# Substitutions in a minibinder against ribosomal protein bS20

A histidine in a short loop marked the site on bacterial small ribosomal subunit protein bS20, with two isoleucines just before it and an arginine-rich helix just after. All structures and binding outcomes described here were computational predictions, and none was measured.

Target sequence: MPNHKSCEKRLRQEKKRSARNNYVKSTINTLSKKIRSGISLEEKQQLLNKIYSDLDKAAKRNIIHKRTASRRKARIANYVNNLSKEDQS

Starting binder, 63 residues: PEEPAPGESPGEKRRRLSRMLDDALGIVEFVLENAEKLSPEAMAYNLEEAANIIREVVEAANQ

The two are predicted to dock like this:
Amino acid sequence: MPNHKSCEKRLRQEKKRSARNNYVKSTINTLSKKIRSGISLEEKQQLLNKIYSDLDKAAKRNIIHKRTASRRKARIANYVNNLSKEDQS
Amino acid sequence: PEEPAPGESPGEKRRRLSRMLDDALGIVEFVLENAEKLSPEAMAYNLEEAANIIREVVEAANQ
Repeated sequence: MPNHKSCEKRLRQEKKRSARNNYVKSTINTLSKKIRSGISLEEKQQLLNKIYSDLDKAAKRNIIHKRTASRRKARIANYVNNLSKEDQS
Repeated sequence: PEEPAPGESPGEKRRRLSRMLDDALGIVEFVLENAEKLSPEAMAYNLEEAANIIREVVEAANQ
């Protein structure tokens, strides 16, 4: 049977790693899927702002590279802007 | 984000593609430097963008 110290160290590391997964998975990935769903353009515009903020936070926390964040921001913004042009033009 | 300017010269194109490749390399290096600390999902999230950049460079080079 392993000693209690080994179990505690593993649990602390797992908790820290799980928080990073939750941030990317539950915040950025979830919002990115939602913005591409059948919600209204106005709702997509609001989500765009939230996704921008979350991507910047992830880069500051070294979860994603700043170029990754910048490219994801640009791609999502382009998606939303193209929807506006197609529908409003 | 890099888009070609209207009337972009071949020299300007090469510099743009080189900057894009440098960005992709930076992302791969970031993942390697943090490999023991990043979850597989975070690694994949970053590496997906590096792969997208490389694909864009190849496509632009073929134009």

The binder's first helix lay against target H65 and R67, and its second faced target T68, R71, R72 and R75. Each design was made from the best binder so far, called the reference, and compared with it. Substituted positions always belong to the binder.

## The histidine loop and its surroundings

F to I at position 30, in the first helix, gave a predicted loss. The phenylalanine had covered target N62, I63, I64 and H65, and the new design could not be placed reliably. A smaller, branched side chain probably could not span this loop as the ring did.

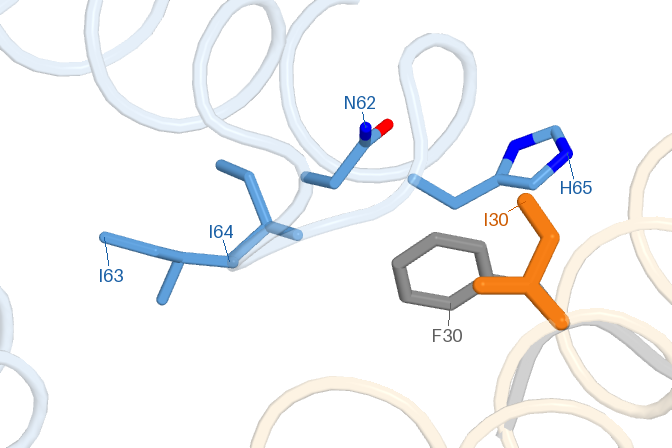
F (gray) to I (orange) at position 30, overlaid on the reference pose, with target N62, I63, I64 and H65 in blue. Only one of the repeated predictions is pictured each time, with dashes for its possible hydrogen bonds; the text counts only contacts that most of the models share.

E to D at position 41, in the second helix, scored level with the reference and was not kept. A hydrogen bond to target N29 gave way to packing and a salt bridge with target K25, apparently an even trade.

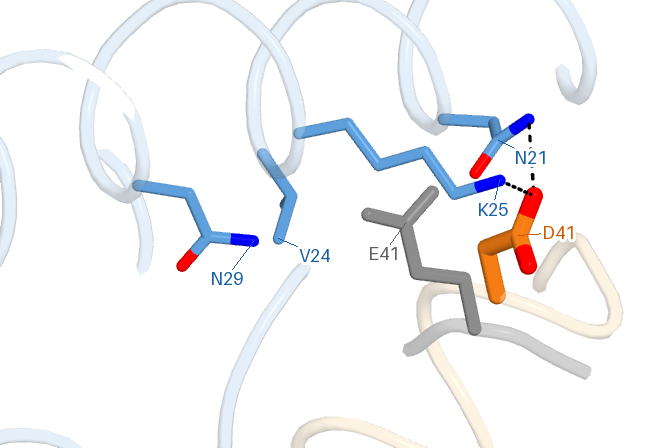
E to D at position 41, with target N21, V24, K25 and N29.

With N to T at position 46, the modelled interaction got weaker. This second-helix asparagine had hydrogen-bonded to target T68 and the backbone of target I63 and H65, while resting against I64. The new binding mode was uncertain, but threonine was probably too short to reproduce those bonds.

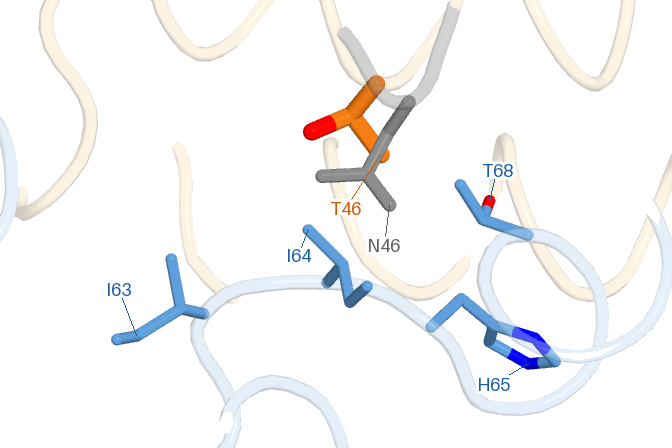
N to T at position 46, overlaid on the reference pose, with target I63, I64, H65 and T68.

D to Q at position 23 with Y to W at position 45 scored below the reference. The aspartate had formed a salt bridge with target R67, and the tyrosine had sat among target N29, L55, I64, T68 and R72. No dependable complex emerged, and either the lost charge or the larger ring could have been responsible.

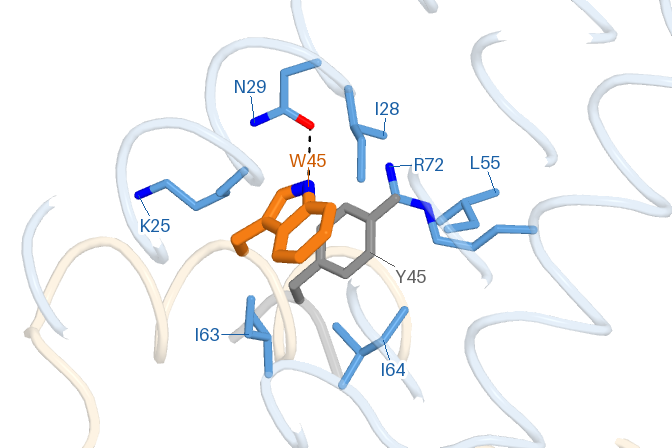
Y to W at position 45, with target residues including N29, L55, I64 and R72.

N to L at position 46 was expected to give a weaker binder, and its placement was unresolved. Leucine is close to asparagine in size but has no polar side-chain atoms, which suggested that the target loop needed hydrogen bonds here.

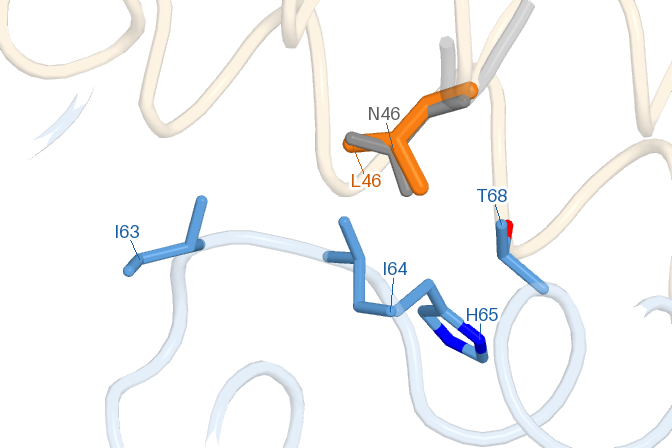
N to L at position 46, overlaid on the reference pose, with target I63, I64, H65 and T68.

Combining F to Y at position 30, A to T at position 42 and N to L at position 46 brought a predicted loss. All three original residues had met target I63, the alanine only lightly. The new contacts were uncertain, and since leucine had already lost alone, little could be inferred about its companions.

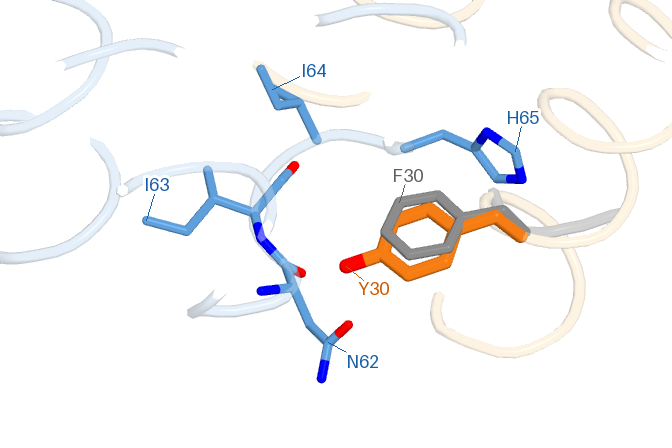
F to Y at position 30, overlaid on the reference pose, with target N62 through H65.

## The second helix

E to D at position 48 produced a predicted gain, and this design became the reference. Both acids formed a salt bridge with target R72, while binder K37 gained a backbone hydrogen bond to target N21. The shorter side chain may have let the binder settle differently without giving up its charge pairing.

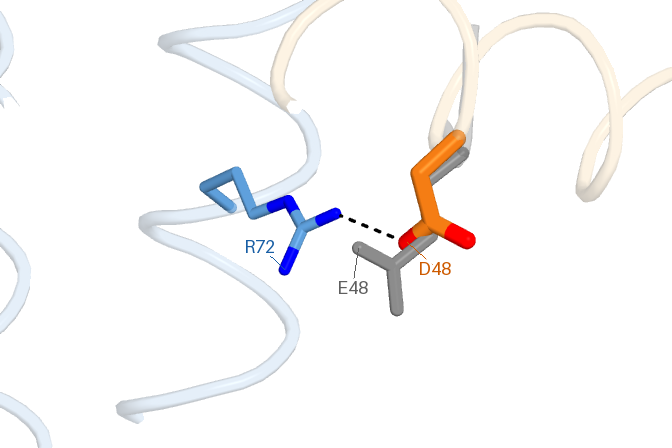
E to D at position 48, with target R72.

A to R at position 42 scored far below the new reference. The alanine had only grazed target V24 and I63, and the arginine design had no reliable placement. A long, charged side chain probably found too little room beside these hydrophobic residues.

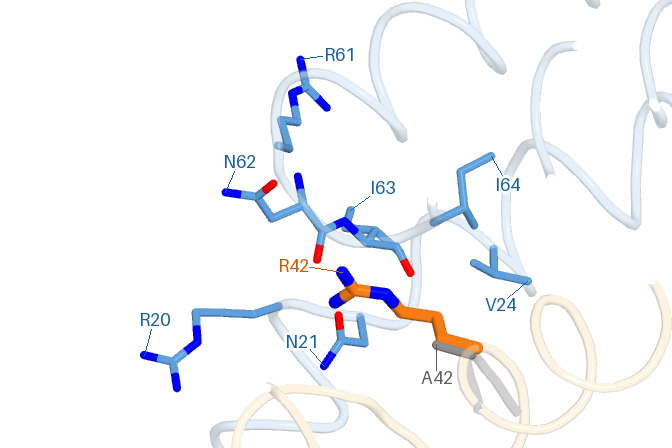
A to R at position 42, overlaid on the reference pose, with target residues including N21, V24 and I63.

## The first helix and the connecting loop

The modelled interaction got much weaker with D to E at position 23 and I to M at position 27. Both original residues had lain against target R67, the aspartate forming a salt bridge and the isoleucine also reaching target H65. Longer side chains may have fitted poorly, but no trustworthy structure showed this.

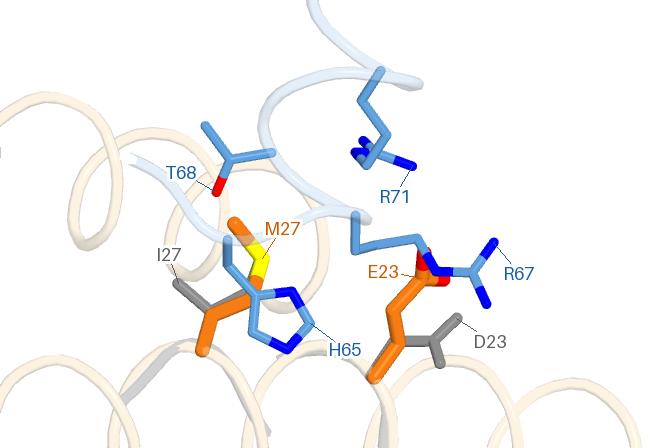
D to E at position 23 and I to M at position 27, overlaid on the reference pose, with target H65, R67, T68 and R71.

F to I at position 30, K to H at position 37 and N to R at position 46 together scored below the reference. The substitutions removed the ring and the amide that had held the target loop, and altered the residue bonded to target N21. The resulting complex was uncertain, and their effects could not be separated.

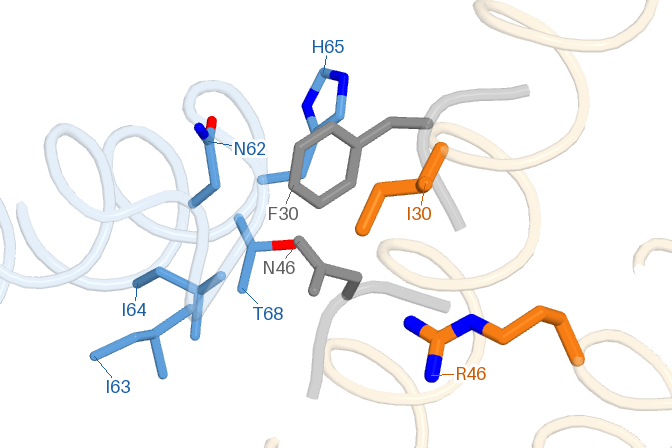
F to I at position 30 and N to R at position 46, with target N62 through H65 and T68.

L to Y at position 38 with D to K at position 48 gave a large predicted loss and no clear binding mode. The leucine, in the binder's connecting loop, had rested on target I63, and the aspartate had paired with target R72. Repulsion between lysine and arginine was plausible, as was crowding by tyrosine.

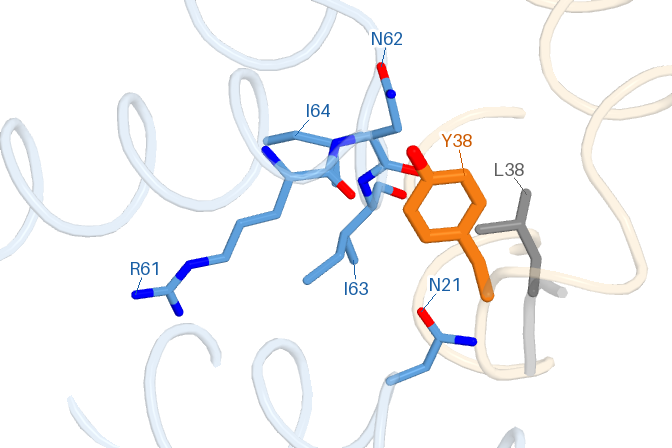
L to Y at position 38, overlaid on the reference pose, with target N21 and R61 through I64.

A design with G to S at position 26 and I to K at position 53 was expected to be a much weaker binder. The glycine had brushed target H65, and the second-helix isoleucine had leaned on target R71. Although the new contacts were unresolved, serine may have crowded the histidine, or lysine repelled the arginine.

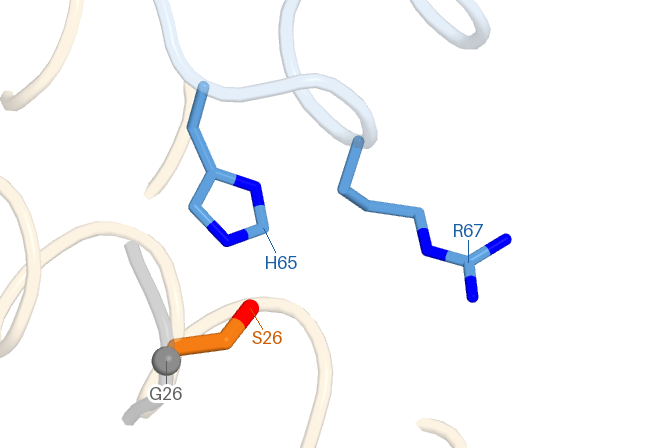
G to S at position 26, overlaid on the reference pose, with target H65 and R67.

F to Y at position 30 with L to A at position 38 scored far below the reference and could not be positioned with confidence. Both original side chains had covered target I63. The added hydroxyl, the reduced hydrophobic bulk or both may have disturbed that cover.

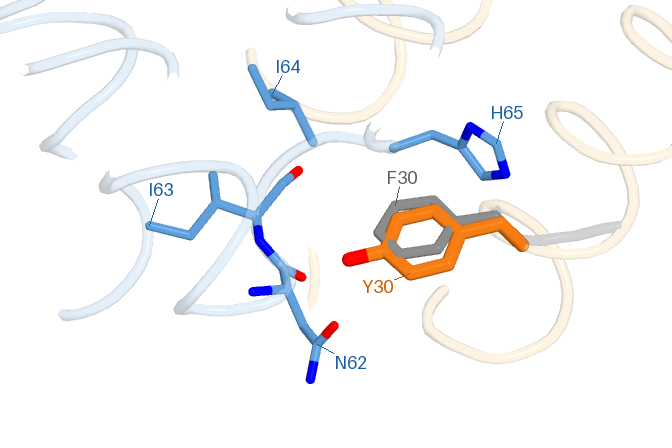
F to Y at position 30, overlaid on the reference pose, with target N62 through H65.

## The hydrophobic patch and the arginine face

With E to D at position 41 and Y to F at position 45, the modelled interaction got stronger, and both were carried forward. Position 41 went from skimming target K25 to packing against it. The ring kept target I28, L55, I64, T68 and R72 and exchanged V24 for K25. Losing the hydroxyl may have suited this partly hydrophobic patch, but aspartate had been neutral only in an earlier reference, so phenylalanine could not take sole credit.

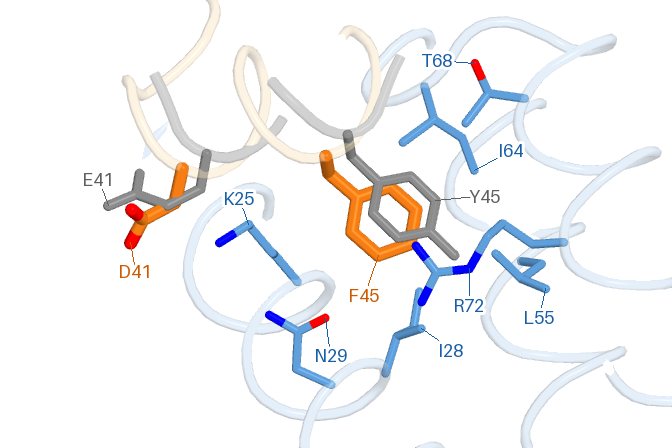
Y to F at position 45 and E to D at position 41, with target residues including K25, I28, L55 and I64.

D to E at position 23 with E to D at position 49 caused a large predicted loss, leaving the complex poorly defined. Binder D23 had paired with target R67, and binder E49 with target R71, R72 and R75. Because charge was conserved, reach probably mattered at one or both positions.

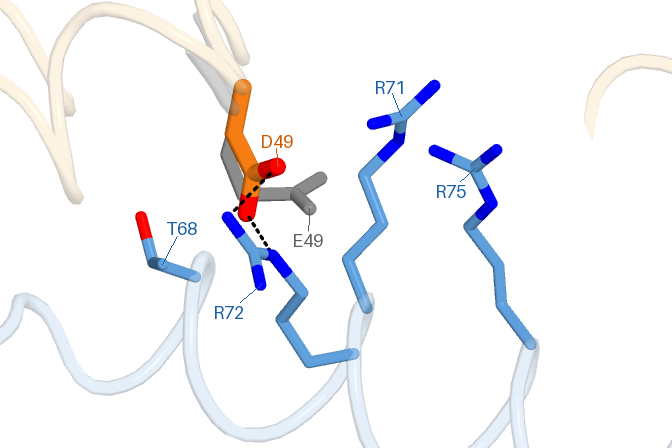
E to D at position 49, with target T68, R71, R72 and R75.

E to H at position 3, D to H at position 22 and N to D at position 52 together scored far above the reference and replaced it. Positions 3 and 22 had no persistent target contact before or after, and position 52 stayed at the fringe of target R71 and R75. Elsewhere, binder E2 gained a salt bridge with target R71, binder S39 a hydrogen bond to the backbone of target N21, and binder D41 contact with target N22. An acid near the arginines may have helped, but the substituted residues' contacts did not explain so large a gain.

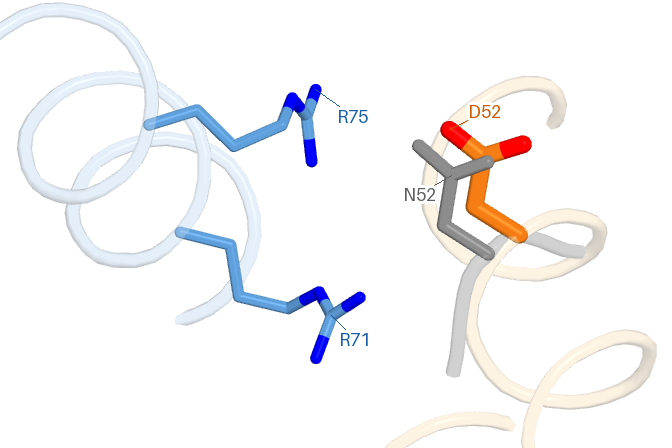
N to D at position 52, with target R71 and R75.

## The two flanks of the site

L to R at position 38 was expected to weaken binding. Arginine kept the contact with target I63 and added hydrogen bonds to the backbone of target R61 and N62, while binder F45 reached target V24. These additions did not account for the loss, though positive charge may have been costly beside so basic a target.

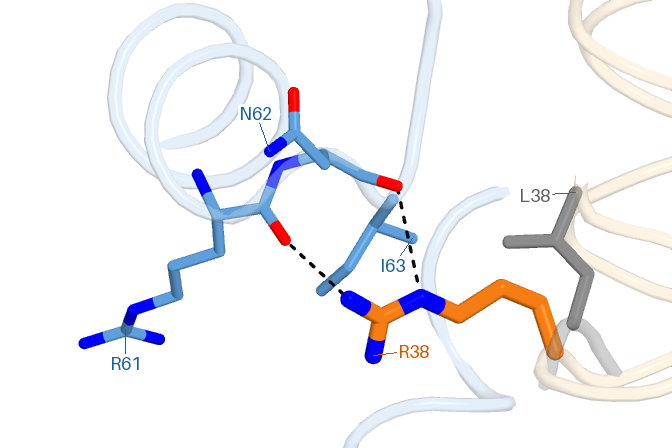
L to R at position 38, with target R61, N62 and I63.

E to Y at position 49 led to a large predicted loss, with no reliable placement. Glutamate had lain against target T68, R71 and R72 and formed salt bridges with R71 and R75. A bulky, neutral ring presumably could not replace that pairing.

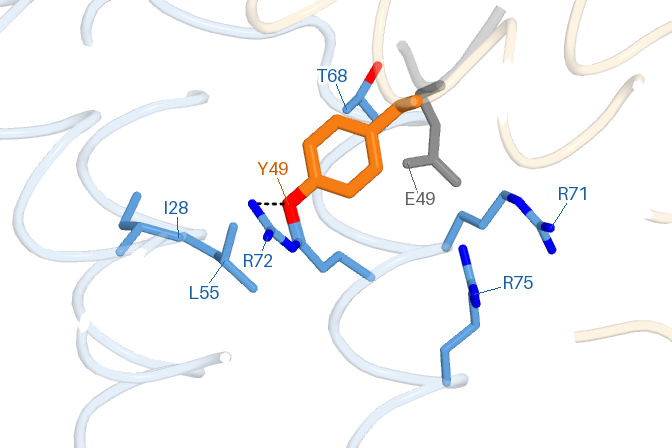
E to Y at position 49, with target residues including T68, R71, R72 and R75.

## The whole interface

The best design carried H3, H22, D41, F45, D48 and D52. It scored far above the starting binder, and its interface was predicted with confidence.

Final binder: PEHPAPGESPGEKRRRLSRMLHDALGIVEFVLENAEKLSPDAMAFNLDEAADIIREVVEAANQ

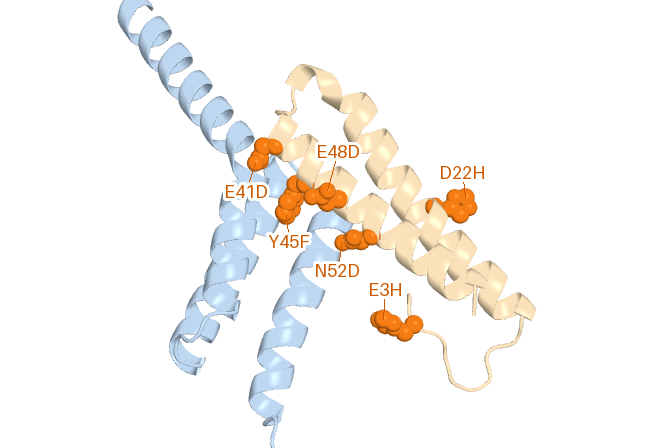
The final complex, with the target pale blue, the binder pale orange and side chains that differ from the start as orange spheres.

Against the target's histidine loop, the predictions favored phenylalanine at binder position 30, a hydrogen-bonding asparagine at 46, leucine at 38 and a small alanine at 42. Beside target I28 and L55 they favored binder F45 together with D41, which in the final model hydrogen-bonded to the backbone of target V24, K25 and S26.

Opposite the target's basic residues they favored acids of suitable length. Binder D23 paired with target R67, binder E49 with target R71 and R75, and binder E2 and E56 with target R71, while binder D48 ended up paired with target K25. Binder I27 and I53 supplied hydrophobic packing alongside.

The predictions disfavored every design that introduced lysine or arginine, replaced binder F30 or N46, or altered binder D23 or E49, although several of these substitutions were examined only in combination.